Q: What chemical problem does this site on ribonuclease HI from the Stenosarchaea group pose?

A: A binder has to cover greasy side chains on neighbouring strands and a helix while accommodating the acidic groups, lysines and exposed backbone around them. The structures and outcomes discussed here are all computed, not measured.

Q: The target's sequence is MYIVKINGSATPNPGMRTIEIIVSEKNNIIDEISKDMGSGTCHEAEYLALIEGLKLAIACELTDSDIVFQSDNQLVVFQVNGMYQVSKDTLKPLNTEARELLSNFQSARVEWVPKKRIFKATVIKDLEYMEPPASCA

The starting design, a helical minibinder, is MDEILELYELVVATGNMAYLRRMRELIAAGAYTYAEARRTLRAMRRYRSKRARRMRGMFAYLIDFYFPEESQ

Structure prediction before any mutation:
């Protein structure tokens, strides 16, 4: 099973959109990628992180693998899963692209995970480290 | 001597992702032009294992990610 953890932010919001993508297999980190993606909002940044994570997974031939994309952004996760309508014009093309990329996958999920659990799955049983909440979440 | 190709051969042979991460660092730092990176990518095609295909796919993605204008 593959896990793709994504994070997008804009600080200030709006401002420079920064994305981070962490790809792992069975708790082994394969790689970590980060990049500035130009000006915009934190929700745009999160969509861009998801889209790039999807593109990476396709390029690595993971479309037939069991794979989970994890985000701490509830709005993006629920919009991508069809649980929320997308009303903002700037988010509509991003939602469309993410859903089109997801259609290439045989067994993919996009799930919401609280920020403290997205980075601390193995640490929770030992000691907790509490990160401040993301400014745009 | 093609440092990324050597690192690719090492990650394919060993499965040690530190070699893949070093390949990414070289691309991100601008150590290769787009044309050089594409040439290295073509040289990777002779390796056919499952890991070889996935790591080649990862490198192809990294080229597009760090050279977005050239990849259009």
């Amino acid at each position: 099973m593959y896990i793709v953890k994504i994070n997008g932010s804009a600080t200030p919001n709006p401002g420079m959109r920064t994305i981070e993508i962490i790809v792992s297999e069975k708790n082994n980190i394969i790689d970590e990628i980060s990049k500035d993606m130009g000006s915009g909002t934190c929700h745009e940044a999160e969509y861009l992180a998801l889209i790039e994570g999807l593109k990476l997974a396709i390029a690595c031939e993971l479309t037939d693998s069991d794979i989970v994309f994890q985000s701490d952004n509830q709005l993006v996760v629920f919009q991508v899963n069809g649980m929320y309508q997308v009303s903002k014009d700037t988010l509509k093309p991003l939602n469309t692209e993410a859903r089109e990329l997801l259609s290439n996958f045989q067994s993919a999920r996009v799930e919401w995970v609280p920020k403290k659990r997205i980075f601390k799955a193995t640490v929770i049983k030992d000691l907790e480290y509490m990160e401040p909440p993301a400014s745009c979440a | 001597m093609d440092e990324i190709l050597e690192l690719y051969e090492l990650v394919v042979a060993t499965g040690n992702m530190a070699y893949l991460r070093r390949m990414r660092e070289l691309i991100a730092a601008g150590a290769y032009t787009y044309a050089e990176a594409r040439r290295t990518l073509r040289a990777m095609r002779r390796y056919r294992s499952k890991r070889a295909r996935r790591m080649r796919g990862m490198f192809a993605y990294l080229i597009d990610f760090y050279f977005p204008e050239e990849s259009q």

The first trial is Arg54Ile, in binder helix 4. The arginine hydrogen-bonds to target Tyr2 and Ser65 and rests against Leu62. How would you characterise the outcome?

A: Predicted binding is impaired. Isoleucine packs against target Tyr2 and Cys60, and binder Lys50 picks up a hydrogen bond to Tyr2, but helix 2 loses several contacts. A short, uncharged branch seems ill suited here.

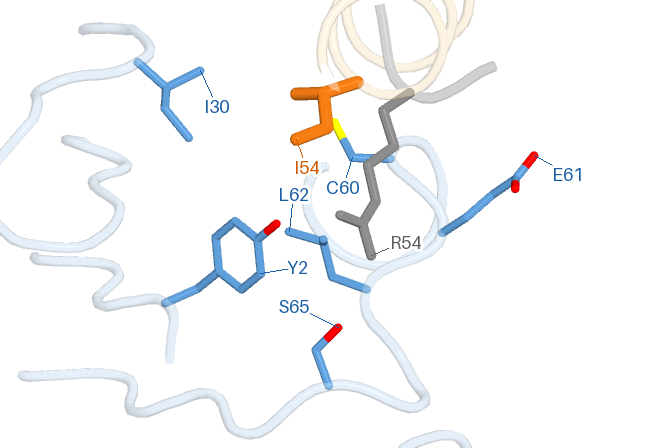
Arg54Ile near target Tyr2, Cys60 and Ser65, with the old side chain gray, the new one orange and target residues blue. Only one of the repeated predictions is pictured each time, with dashes for its possible hydrogen bonds; the discussion ignores those that don't recur across predictions.

Q: Arg21, in helix 2, bonds to target Ile29's backbone and lies against Asp31. Would Arg21Gln beat the starting design?

A: Most likely, by the predictions, so it is carried forward. Glutamine keeps the Asp31 contact and bonds to target Ile30's backbone instead, perhaps a better match for its shorter reach. Binder Arg54 also gains a bond to target Glu61's backbone.

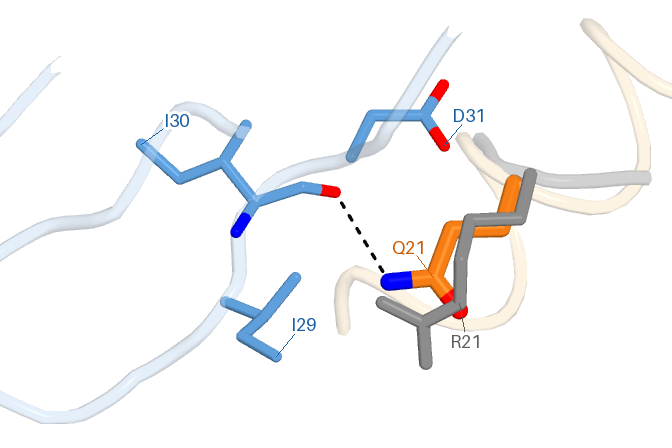
Arg21Gln beside target Ile29, Ile30 and Asp31.

Q: Tyr66, in helix 4, only grazes target Ile33 and Ser34. Can I order Tyr66Asn without losing binding?

A: No, predicted binding drops sharply, and no reliable pose emerges. Such light contacts don't explain the loss.

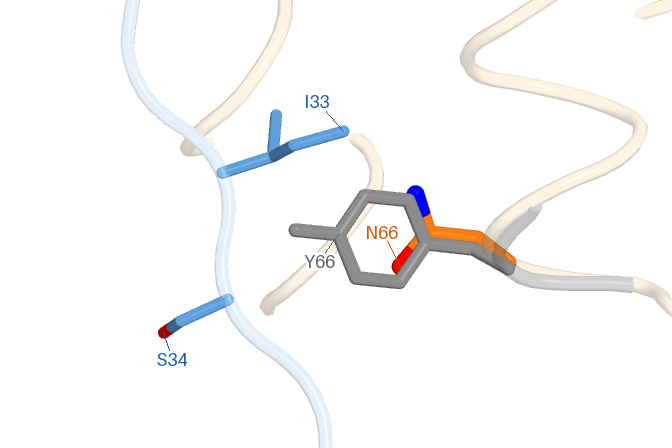
Tyr66Asn laid onto the earlier pose, near target Ile33 and Ser34.

Q: Arg54 now bonds to target Tyr2 and the Glu61 backbone, and touches Leu62. Is Arg54His stronger or weaker?

A: Much weaker in prediction, with its placement uncertain. Histidine is shorter and mostly neutral, which may matter beside an acidic loop.

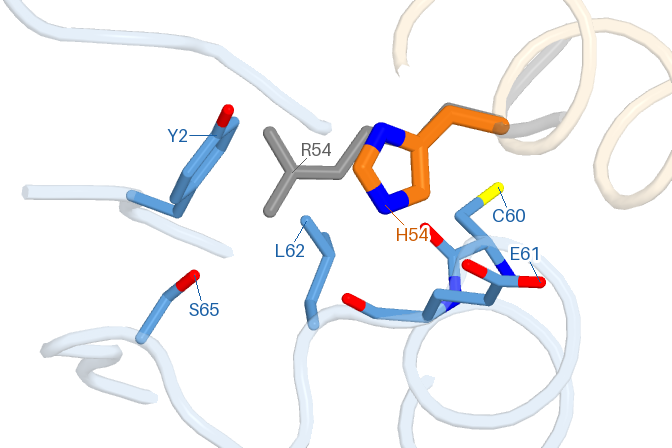
Arg54His superimposed on the earlier pose, near target Tyr2, Glu61 and Leu62.

Q: Arg24, in helix 2, lies along target Asp31, Glu32 and Ile33, forming a salt bridge with Asp31 and a hydrogen bond to Glu32's backbone. Does Arg24Lys retain less affinity?

A: Yes, far less is predicted, and the complex is poorly defined. Charge alone seems insufficient: arginine's broad guanidinium can serve two partners more readily than lysine's amine.

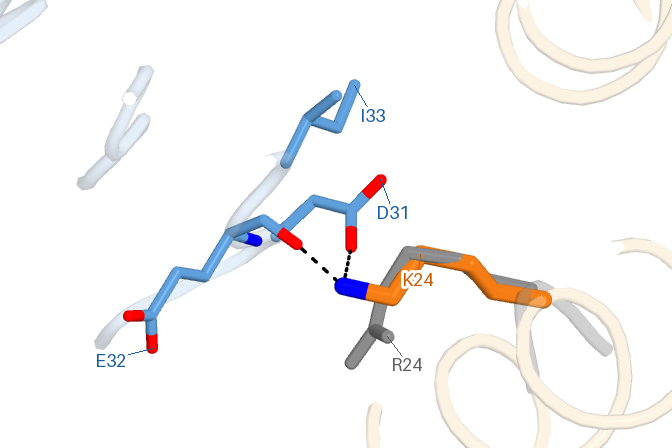
Arg24Lys beside target Asp31, Glu32 and Ile33.

Q: Gly57, in helix 4, just brushes target Ala59. How does Gly57Phe fare?

A: Predicted binding is badly impaired, with no dependable pose. There is probably no room for a ring so near the target's helix.

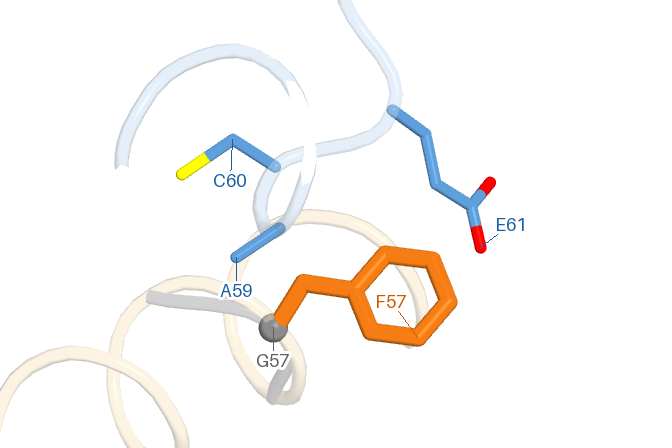
Gly57Phe laid onto the earlier pose, near target Ala59, Cys60 and Glu61.

Q: Met58, in helix 4, nestles against target Asp31, Leu56 and Cys60. Would Met58Ala beat the best design so far?

A: It is predicted to fall far short. Alanine only skims target Leu56, Ala59 and Cys60, presumably leaving a hollow where methionine sat.

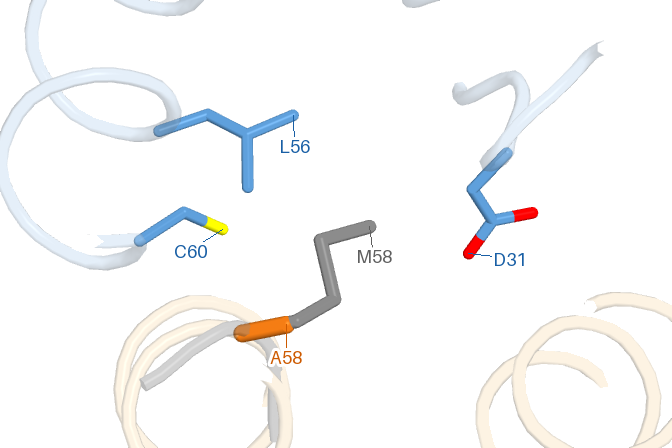
Met58Ala near target Asp31, Leu56 and Cys60.

Q: Tyr61, in helix 4, packs against target Ile33, Lys55 and Leu56 and hydrogen-bonds to Glu52. Is Tyr61Leu safe to order?

A: No, expect a steep drop in binding; no convincing pose appears. Leucine is greasy but offers neither a flat ring nor a hydrogen-bond donor, and either could matter.

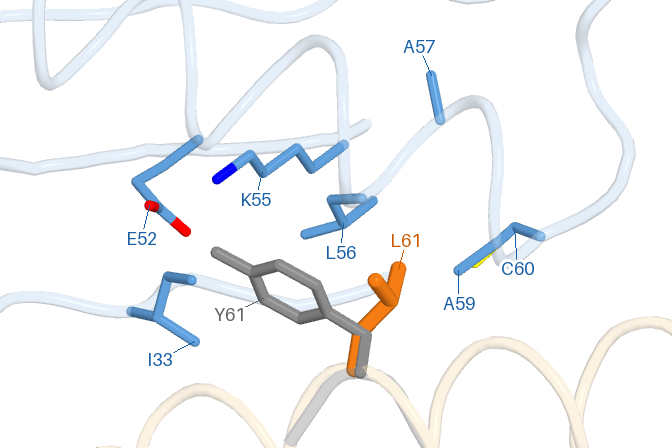
Tyr61Leu placed on the earlier pose, among target Ile33, Glu52, Lys55 and Leu56.

Q: Arg53, in helix 4, forms a salt bridge with target Glu61. Would you call Arg53Ala stronger or weaker?

A: Far weaker, as modelled. Alanine hardly reaches Glu61, and binder Arg54 loses its bond to that residue's backbone. The salt bridge may hold this loop for both arginines.

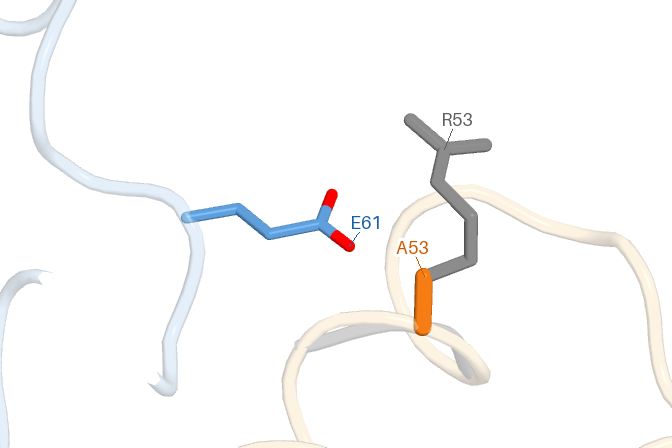
Arg53Ala opposite target Glu61.

Q: Arg24 pairs with target Asp31 and bonds to Glu32's backbone. Does Arg24Glu keep less affinity than the best design so far?

A: Yes, much less by prediction, and its position is unresolved. A carboxylate facing two acids would probably be repelled, though lysine's result suggests that arginine's shape counts too.

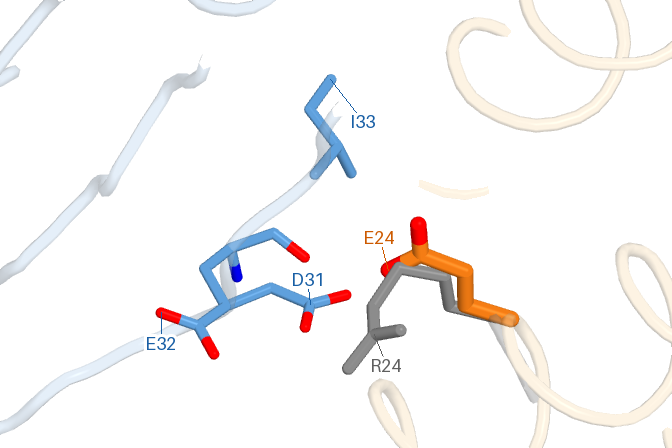
Arg24Glu overlaid on the earlier pose, beside target Asp31, Glu32 and Ile33.

Q: Phe65, in helix 4, sits among target Ile19, Ile33, Ser34, Lys35 and Glu52, with a backbone hydrogen bond to Lys35. What is the outcome of Phe65Tyr?

A: Severely impaired binding is predicted, without a trustworthy pose. The added hydroxyl may crowd a snug pocket or be buried without a partner.

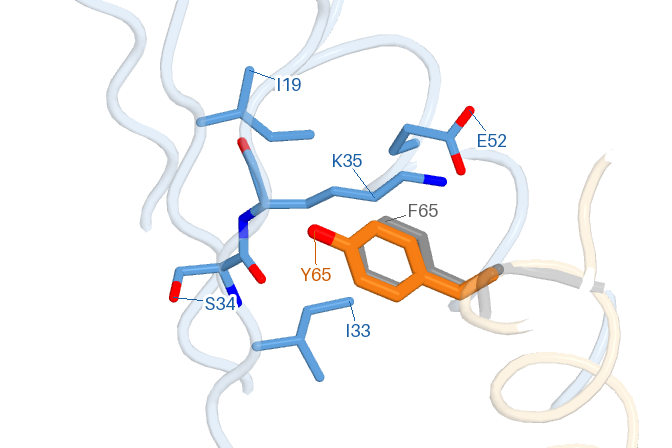
Phe65Tyr laid onto the earlier pose, among target Ile19, Ile33, Lys35 and Glu52.

Q: Gln21 bonds to target Ile30's backbone and touches Asp31. If built, would Gln21Met outdo the best design so far?

A: Probably not; its predicted binding is far poorer. Methionine rests on target Ile29 and Asp31 but cannot donate the hydrogen bond, which suggests that this strand edge wants a polar partner.

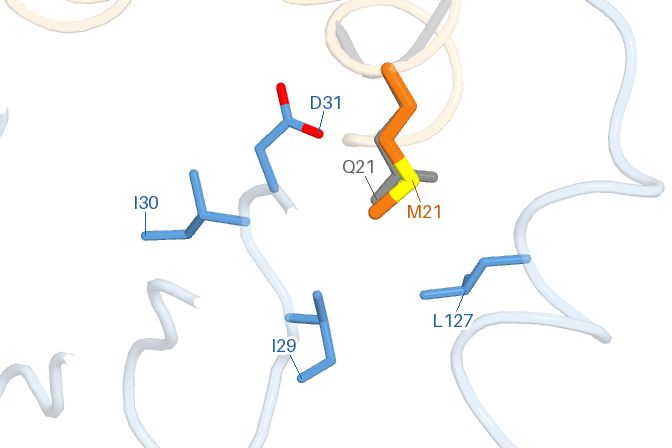
Gln21Met near target Ile29, Ile30 and Asp31, with the old binder laid onto the new pose.

Q: Met17, in helix 2, leans on target Ile30. Can I order Met17Tyr without worry?

A: Yes, binding is expected to improve, and this becomes the best design so far. Tyrosine spreads over target Asn28, Ile29 and Ile30 and hydrogen-bonds to Glu25. The wider cover and the polar anchor plausibly both help.

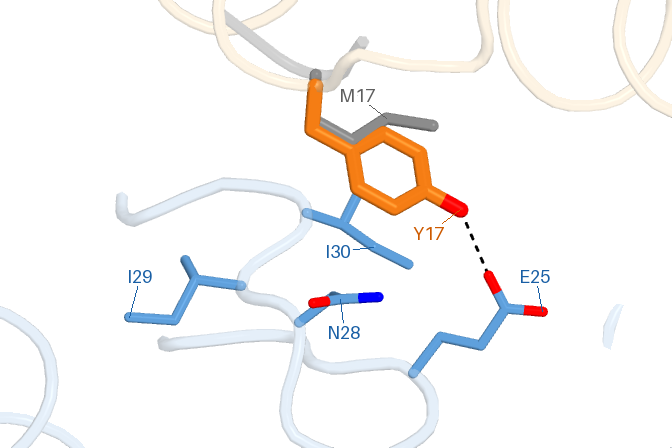
Met17Tyr beside target Glu25, Asn28, Ile29 and Ile30.

Q: With Tyr17 making those contacts, does Tyr17Lys give a stronger or weaker binder?

A: A much weaker one is predicted, with no settled pose. Lysine could in principle pair with target Glu25, but it probably covers Ile30 less well than tyrosine or methionine.

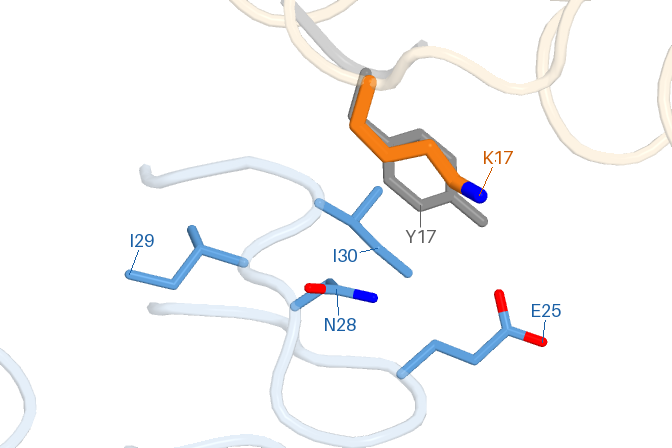
Tyr17Lys near target Glu25, Asn28, Ile29 and Ile30.

Q: Arg54 now bonds to target Tyr2, Ser65 and the Glu61 backbone, and touches Leu62. Does Arg54Lys retain less affinity?

A: No, predicted affinity is about the same, and arginine stays. Lysine makes only glancing contact with target Tyr2, Cys60 and Leu62. Given the isoleucine and histidine results, a long, positive side chain may matter more than those particular bonds.

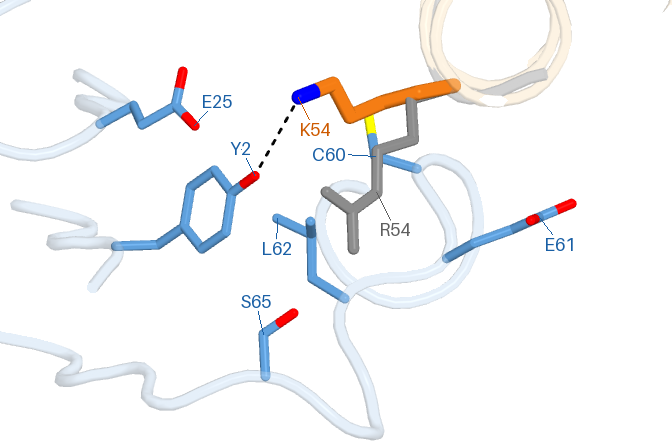
Arg54Lys near target Tyr2, Cys60, Glu61, Leu62 and Ser65.

Q: Met58 still lies against target Asp31, Leu56 and Cys60. How would you describe Met58Gln?

A: Its computed binding is greatly impaired. Glutamine packs only against Cys60. Together with alanine, it suggests that this spot needs both length and nonpolar character.

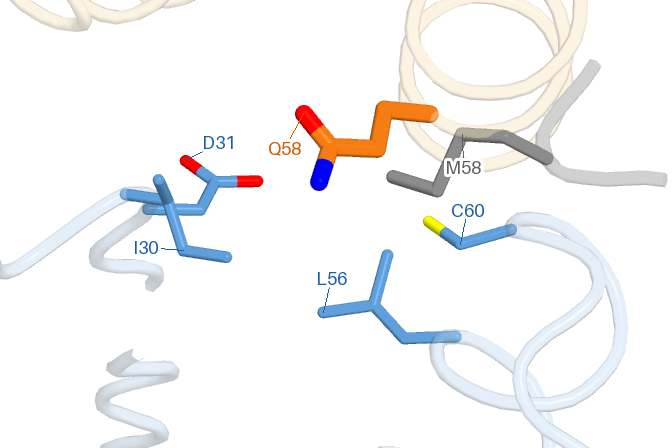
Met58Gln near target Asp31, Leu56 and Cys60.

Q: With Tyr17 in place, Tyr61 covers target Ile33, Lys55 and Leu56 and bonds to both the side chain and backbone of Glu52. Would Tyr61Leu beat this design?

A: It is again predicted to fall far short, with an uncertain pose. The gain in helix 2 apparently cannot make up for losing this tyrosine.

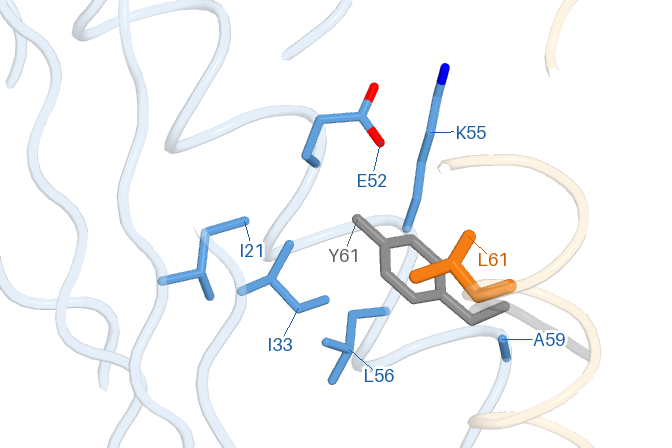
Tyr61Leu among target Ile33, Glu52, Lys55 and Leu56.

Q: Tyr61Gln replaces the same ring and its bonds to target Glu52. Can I order it and keep binding?

A: No, predicted binding falls heavily, and no credible pose is found. Glutamine can donate hydrogen bonds, so polarity without a broad ring seems inadequate.

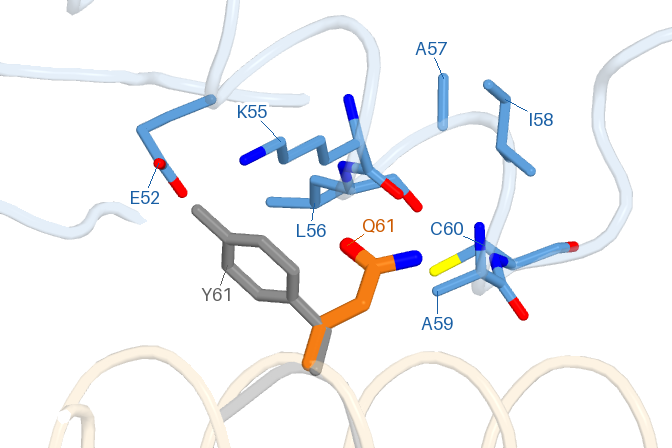
Tyr61Gln overlaid on the earlier pose, near target Glu52, Lys55 and Leu56.

Q: Tyr61Trp also replaces that tyrosine against target Ile33, Glu52, Lys55 and Leu56. Stronger or weaker?

A: Stronger, by prediction, and it is kept. Tryptophan preserves both bonds to Glu52 and extends the packing to target Ile21 and Glu52. Binder Phe65 gains contact with target Met37, and binder Tyr66 with Lys35, while a few other contacts lapse. Indole probably fills the space better while still supplying a donor.

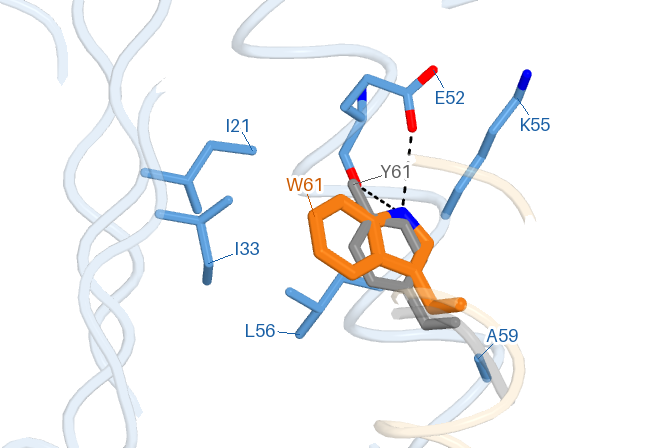
Tyr61Trp among target Ile21, Ile33, Glu52, Lys55 and Leu56.

Q: Which design is best overall?

A: The one carrying Met17Tyr, Arg21Gln and Tyr61Trp. It is predicted to bind far better than the start, with a confidently modelled interface.

Its sequence is MDEILELYELVVATGNYAYLQRMRELIAAGAYTYAEARRTLRAMRRYRSKRARRMRGMFAWLIDFYFPEESQ

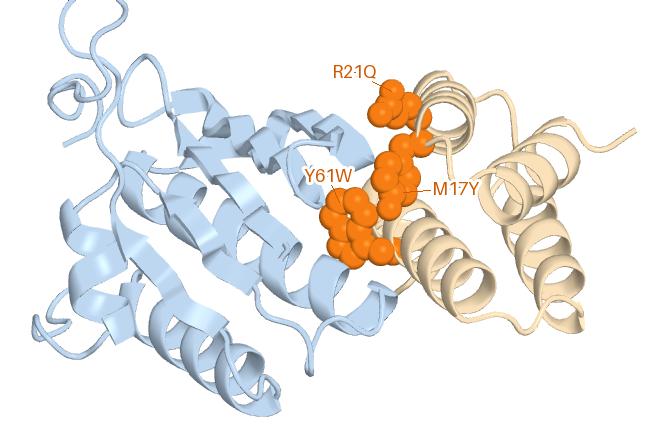
The final complex, with the target pale blue, the binder pale orange and side chains that differ from the start as orange spheres.

Q: What does this target want from a binder?

A: On binder helix 4, the predictions favor a large aromatic donor at 61 facing target Glu52, methionine at 58 against Leu56 and Cys60, and phenylalanine at 65 by Ile19 and Ile33. Near the target's Glu61 loop, they favor arginine at 53 and arginine or lysine at 54.

On helix 2, they favor tyrosine at 17 reaching target Glu25, glutamine at 21 bonding to the strand backbone, and specifically arginine at 24 for Asp31.

They argue against bulk at binder position 57, a hydroxyl at 65, short or polar side chains at 58, lysine at 17, methionine at 21 and giving up the ring at 61. Even the lightly engaged Tyr66 looks worth keeping.